Q: A phenylalanine on a helix of the target, a LytTR family transcriptional regulator from Tenacibaculum, lies against two helices of an 82-residue minibinder.

The target sequence is: MEVSIDKNEITITNTRRSYYELNLGYKIIELNFGQLLSFRKKILTHSSNSNIEYLLHHDNFVLVFAADNKHLLYLDVPQLLRLRKVLLSVFEHTTVV

The starting binder is: GFKEFERKYNESVAAFEKIVRDPNENSLDEVQRARLKLAQLATDLWDKPDYTDKDRKLFAKMSQLNGDMTQEIEKLEREQAQ

Computed backbone of the complex, before any changes:
């Protein structure tokens, strides 16, 4: 069995009402409601099937600004797909099981 | 325009109030769907061209409603965990 430190776990936690903490493992970003909605839209766009296919044949990463351009994120394809999964569920449940 | 967003916001308030007033076995799923619908509406308002102070105030109301829906979801989740 390979012992793996959970360094790639990505979570979004509702810290209070409409404030959120995005934990990328290596980085923690605080977002208000509008910043979260903007980030969610960007990630869903970048992680579409056509954009993933493009990335796999070119650079294999994207650069994404978050929190009103306060943070520049380097996101590879696995990270984009993990973020897509988390962000699709953020308004369906308040906690990750 | 603004009036359409305001109308849809009012529909979201009414839908949420109805769910809270008439609880049933599907209440958690119903609030979750309502919150997702509100998040989609808020996204569209955020991207509205010619964003005004009225839009900003309406967005703040949507953010508050999202928070209220989130609290209700947390309450219902605790009740299911019993």
């Amino acid at each position: 069995m390979e012992v793996s430190i959970d360094k790639n776990e990505i979570t979004i936690t509702n810290t209070r009402r409409s404030y959120y903490e995005l934990n990328l493992g290596y980085k923690i970003i605080e977002l208000n409601f509008g910043q979260l909605l903007s980030f969610r839209k960007k990630i869903l766009t970048h992680s579409s099937n056509s954009n993933i296919e493009y990335l796999l044949h070119h650079d294999n990463f994207v650069l994404v600004f978050a929190a009103d351009n306060k943070h520049l994120l380097y996101l590879d394809v696995p990270q984009l797909l993990r973020l897509r999964k988390v962000l699709l569920s953020v308004f369906e449940h308040t906690t990750v099981v | 325009g603004f009036k359409e967003f305001e109308r849809k916001y009012n529909e979201s308030v009414a839908a949420f109030e109805k769910i809270v007033r008439d609880p049933n076995e599907n209440s958690l799923d119903e609030v979750q769907r309502a919150r997702l619908k509100l998040a989609q509406l808020a996204t569209d308002l955020w991207d509205k061209p010619d964003y005004t102070d009225k839009d900003r105030k309406l967005f703040a109301k949507m953010s508050q409603l999202n928070g209220d829906m989130t609290q209700e979801i947390e309450k219902l989740e605790r009740e299911q965990a019993q």

How do they meet?

A: All structures and outcomes here are computed predictions, not experimental measurements. That phenylalanine is target F33, contacted by binder A42 on helix 2 and F59, S63 and N66 on helix 3. Helix 2 also reaches target F91 and K41, while helix 3 meets the target loop bearing R17 and S18. This design is the initial baseline.

Q: What does Q32F+M62A+N66S do?

A: On helix 2, Q32 hydrogen-bonds to target H93. On helix 3, M62 grazes target F33, and N66 hydrogen-bonds to target S18 and Y20. The mutant is predicted to destabilize the complex greatly, leaving no reliable pose. Losing N66's hydrogen bonds may matter, but the mutations cannot be separated.

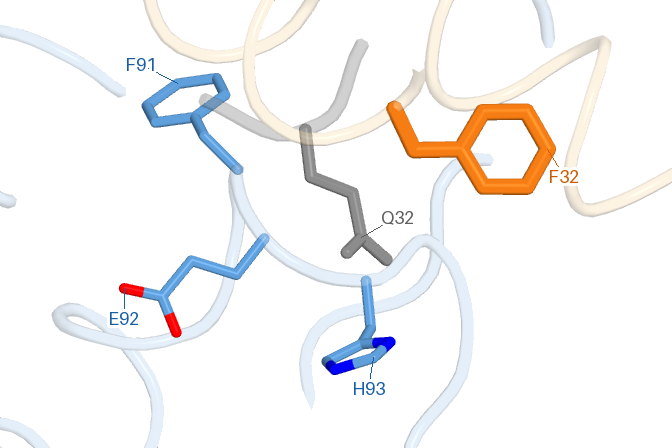
Q32F overlaid on the baseline pose, with the old side chain gray, the new one orange, and target F91, E92 and H93 blue. These views use one predicted model apiece and draw its polar contacts as dashes; only those that persist from model to model count as bonds in the text.

Q: What about A42F?

A: A42 rests against target F33. Predicted binding is far weaker, and the binder cannot be placed with confidence. There is probably no room for another ring.

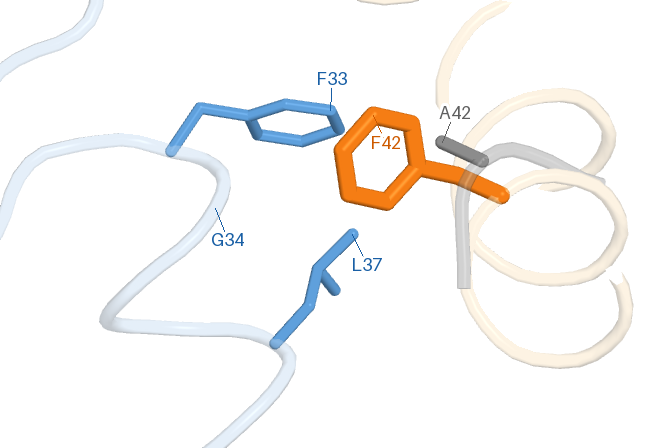
A42F beside target F33, G34 and L37.

Q: And T70I?

A: T70, on helix 3, just brushes target N14. The mutation is predicted to be highly deleterious. No dependable pose emerges, and so faint a contact does not explain the loss.

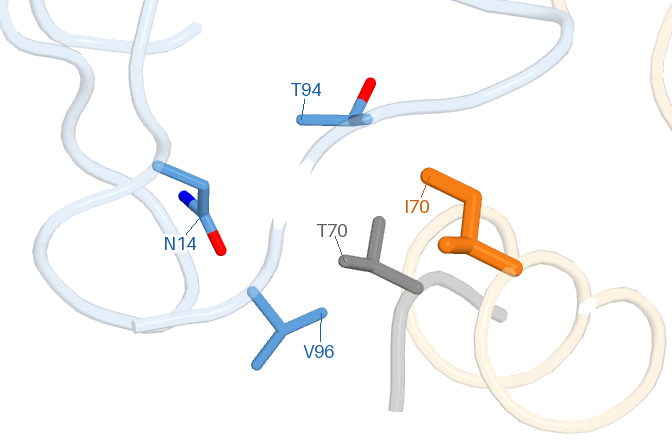
T70I with target N14, T94 and V96.

Q: How does M62W fare?

A: M62 lies at the edge of target F33. Tryptophan is predicted to be very damaging, with the docking left uncertain. Its rigid ring may not fit where flexible methionine does.

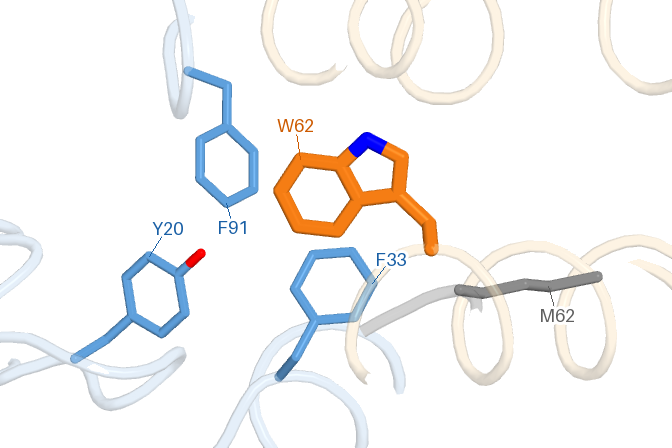
M62W near target Y20, F33 and F91.

Q: What happens with W46T?

A: W46, on helix 2, lies against target G34. This mutation is predicted to stabilize the complex greatly, and the mutant becomes the baseline. T46 has no lasting target contact; elsewhere, binder L36 meets target F91, and Q32 loses its hydrogen bond to target H93. Removing the bulky ring plausibly lets the helices settle better.

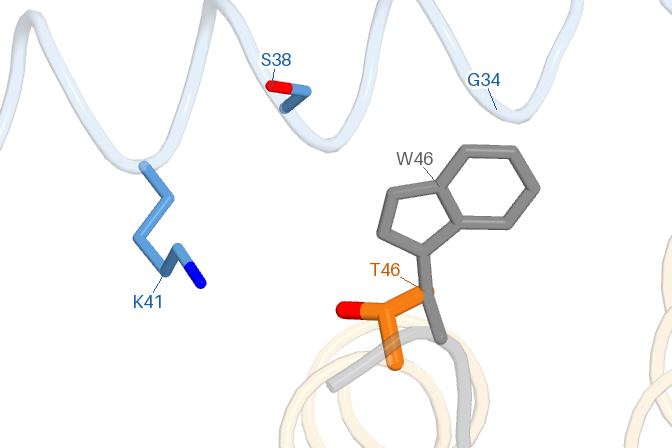
W46T with target G34, S38 and K41.

Q: And D47Q?

A: D47, on helix 2, forms a salt bridge with target K41. Predicted binding is much weaker, with no trustworthy pose. Neutral glutamine cannot keep the charge pair, which is the likely cause.

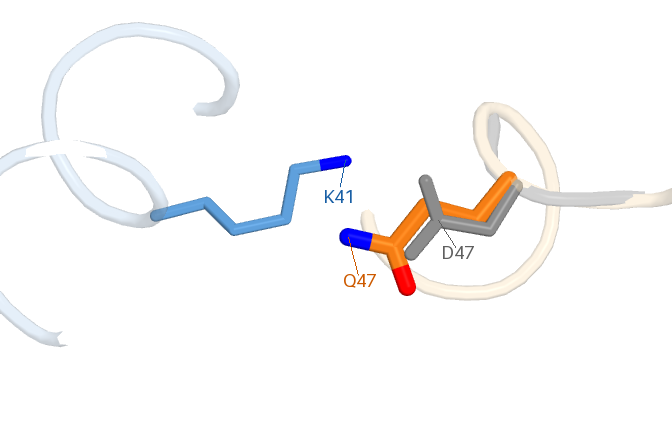
D47Q overlaid on the baseline pose beside target K41.

Q: What does T46L do?

A: T46 makes no consistent contact with the target. Leucine is predicted to be beneficial and is carried forward. It rests on target G34, while binder Q64 gains a backbone hydrogen bond with target R17. Glycine leaves a shallow surface, which leucine may cover without the crowding of tryptophan.

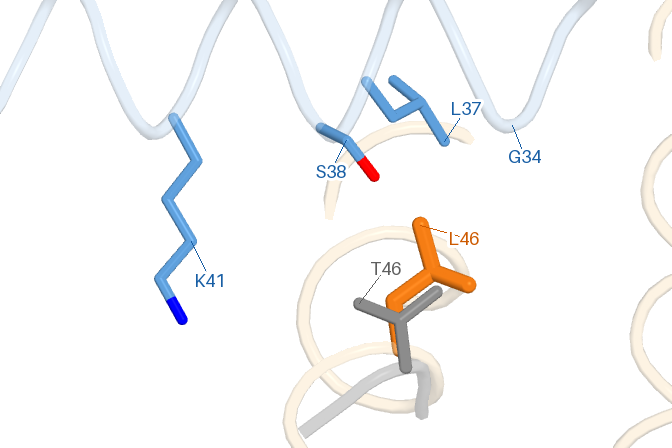
T46L with target G34, L37, S38 and K41.

Q: How about R35K+S63R+I73L?

A: R35, on helix 2, leans on target F91. On helix 3, S63 touches target F33 and shares a backbone hydrogen bond with target S18, while I73 has no regular target partner. The combination is predicted to be severely damaging, and its placement is unresolved. Arginine could crowd position 63, though no single mutation can be blamed.

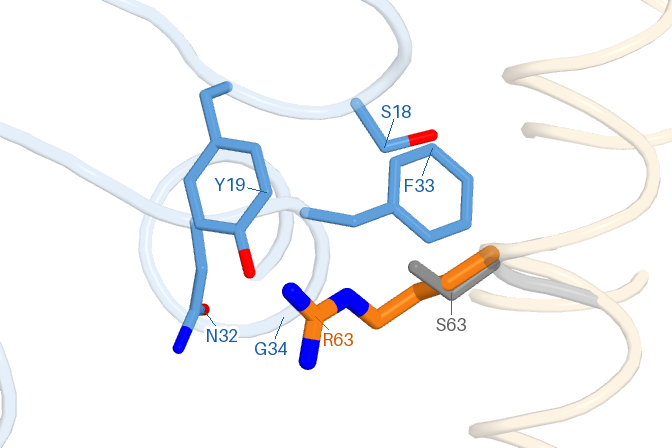
S63R overlaid on the baseline pose near target S18, Y19 and F33.

Q: And D47A+G67I+D68L?

A: D47 pairs with target K41. On helix 3, G67 has a backbone hydrogen bond with target S18, and D68 a salt bridge with target R17. Together the mutations are predicted to destabilize the complex sharply, giving no credible pose. Lost charge pairs and added bulk beside the loop could each contribute.

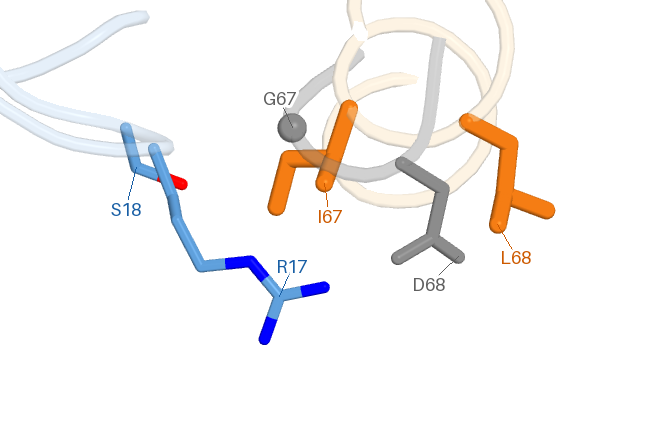
G67I and D68L beside target R17 and S18.

Q: What does E77D change?

A: E77, on helix 3, only skims target H93 in this baseline. The mutation is predicted to be neutral and is not kept. The shorter aspartate has no persistent contact, suggesting that this touch contributes little.

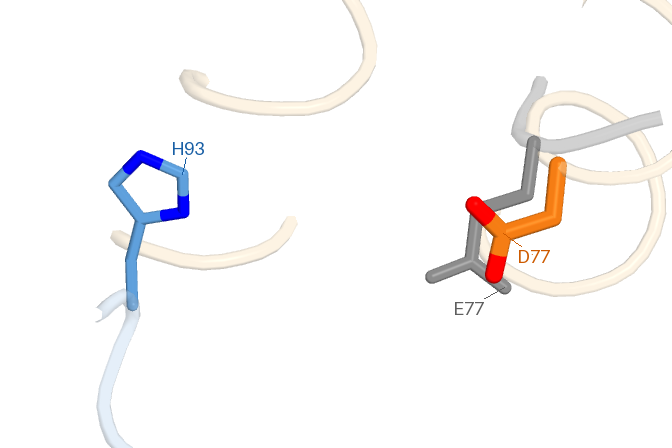
E77D near target H93.

Q: What about T43D+Q64D+Q71E?

A: T43, on helix 2, grazes target L37. On helix 3, Q64 and Q71 hydrogen-bond with target R17, the former through a backbone bond. Predicted binding is stronger, making this mutant the baseline. D43 forms a salt bridge with target K41, and D64 and E71 do so with target R17, although binder L36 leaves target F91. The acids probably complement these positive side chains, but the credit belongs to the set.

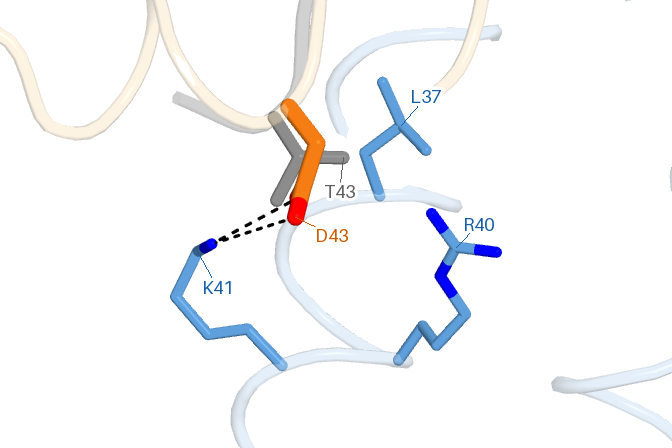
T43D with target L37, R40 and K41.

Q: And R35M?

A: R35 lies against target F91. Methionine is predicted to be strongly deleterious. It still touches F91, but binder T70 loses a contact it has in the baseline with target R17. Arginine's charged group may suit the aromatic ring better, though the contacts do not fully explain so large a loss.

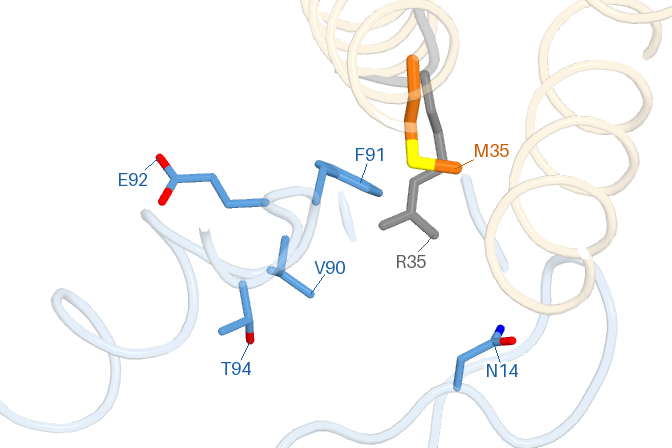
R35M near target V90, F91 and E92.

Q: How does A42G fare?

A: A42 still sits on target F33. Glycine is predicted to be tolerated, without gain, so alanine stays. G42 brushes target L37, binder L36 regains target F91, and D43 adds a salt bridge with target R40. Taken with A42F, this suggests that smallness matters most here.

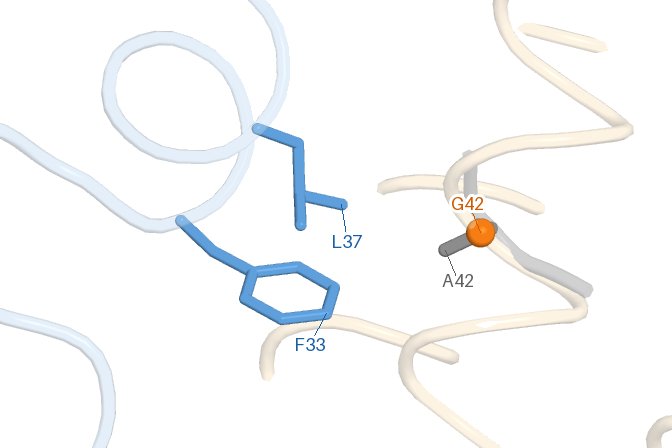
A42G beside target F33 and L37.

Q: What happens with D43N?

A: D43 pairs with target K41. Predicted binding is weaker. Asparagine loses the salt bridge and merely skims target L37, even as binder L36 returns to target F91. Since the two side chains are similar in shape, the charge probably makes the difference.

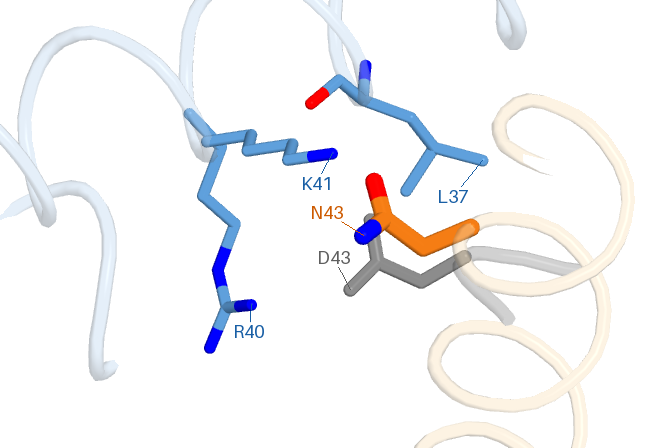
D43N with target L37, R40 and K41.

Q: And D68Q?

A: D68 makes a salt bridge with target R17. The mutation is predicted to destabilize the complex substantially. Q68 hardly reaches R17, which also loses its backbone hydrogen bond with binder D64 and its packing with T70; binder D47 no longer packs against target K41. D68 may hold the arginine in place for its neighbours.

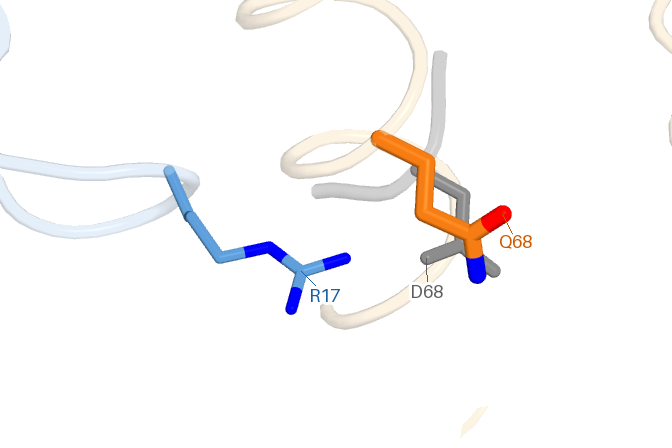
D68Q beside target R17.

Q: What does E77R do?

A: E77 now has no stable target contact. Reversing its charge is predicted to be neutral, and the baseline stands. R77 also finds no partner, probably lying outside the interface. Binder R35 gains a hydrogen bond to the backbone of target V90, and L36 meets target F91, without evident benefit.

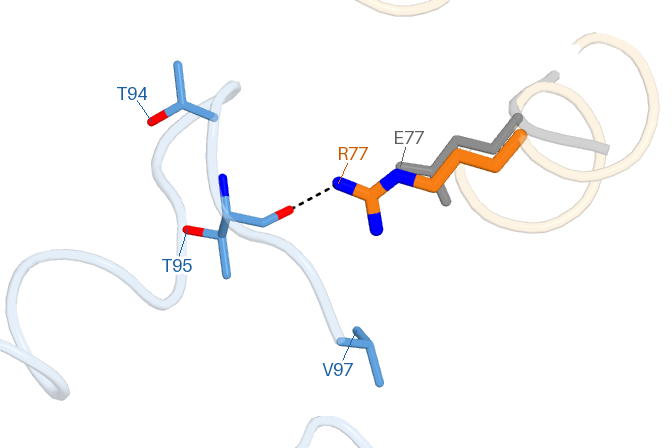
E77R near target T94, T95 and V97.

Q: How about G67W?

A: G67 shares a backbone hydrogen bond with target S18. With tryptophan, predicted binding is far weaker. The ring contacts target N14, R16 and R17, but binder S63 and D64 lose their backbone hydrogen bonds with the loop, and D47 its packing against target K41. The bulk seems to wedge the loop away.

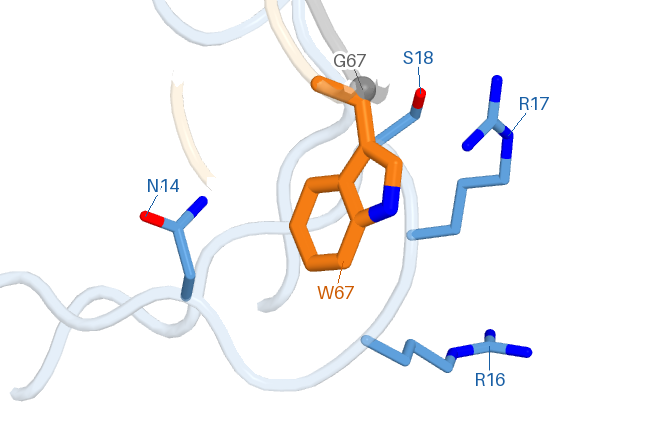
G67W with target N14, R16, R17 and S18.

Q: And E77K?

A: E77 remains without a regular target partner. Lysine is predicted to be tolerated but no better, and is not adopted. Binder L36 touches target F91 again, while K77 stays unengaged, so charge here appears unimportant.

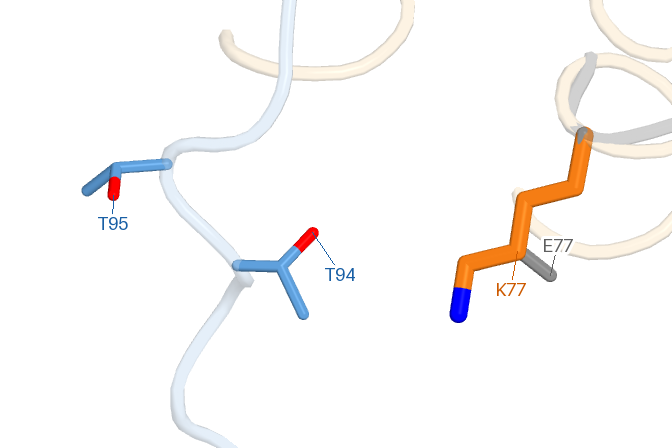
E77K near target T94 and T95.

Q: Which design ranks best overall?

A: The one carrying T43D+W46L+Q64D+Q71E. Its predicted binding is far stronger than that of the starting design, and its interface is modelled with confidence.

Its sequence is: GFKEFERKYNESVAAFEKIVRDPNENSLDEVQRARLKLAQLADDLLDKPDYTDKDRKLFAKMSDLNGDMTEEIEKLEREQAQ

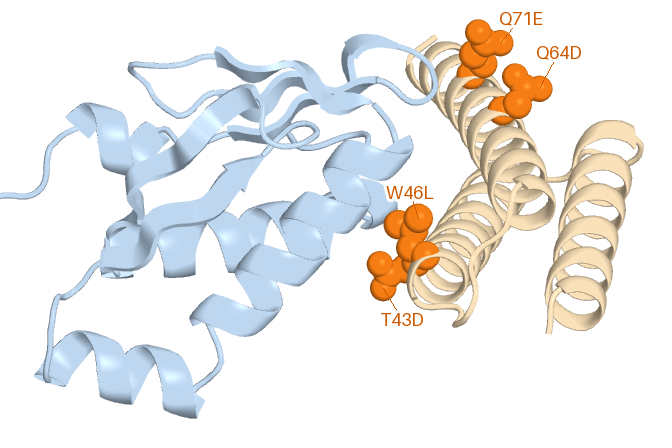
The whole final complex, with the target pale blue, the binder pale orange, and side chains that differ from the start as orange spheres.

Q: What does this target want from a binder?

A: The predictions favor acidic side chains on either side of a close-fitting hydrophobic patch. Binder D43 and D47 face target K41, while D64, D68 and E71 surround target R17. The evidence for charge is clearest at 43, 47 and 68, where a neutral amide alone weakens predicted binding.

Binder F59, S63 and N66 cover target F33, with N66 also hydrogen-bonding to target S18 and Y20, although no mutant isolates these positions. Binder R35 and A39 meet target F91, and arginine is preferred to methionine at 35. The predictions also favor alanine or glycine at 42, leucine at 46 and glycine at 67, while 77 accepts either charge. They argue against large rings at 42, 46, 62 and 67, isoleucine at 70, and stripping charge from the acids facing target R17 and K41.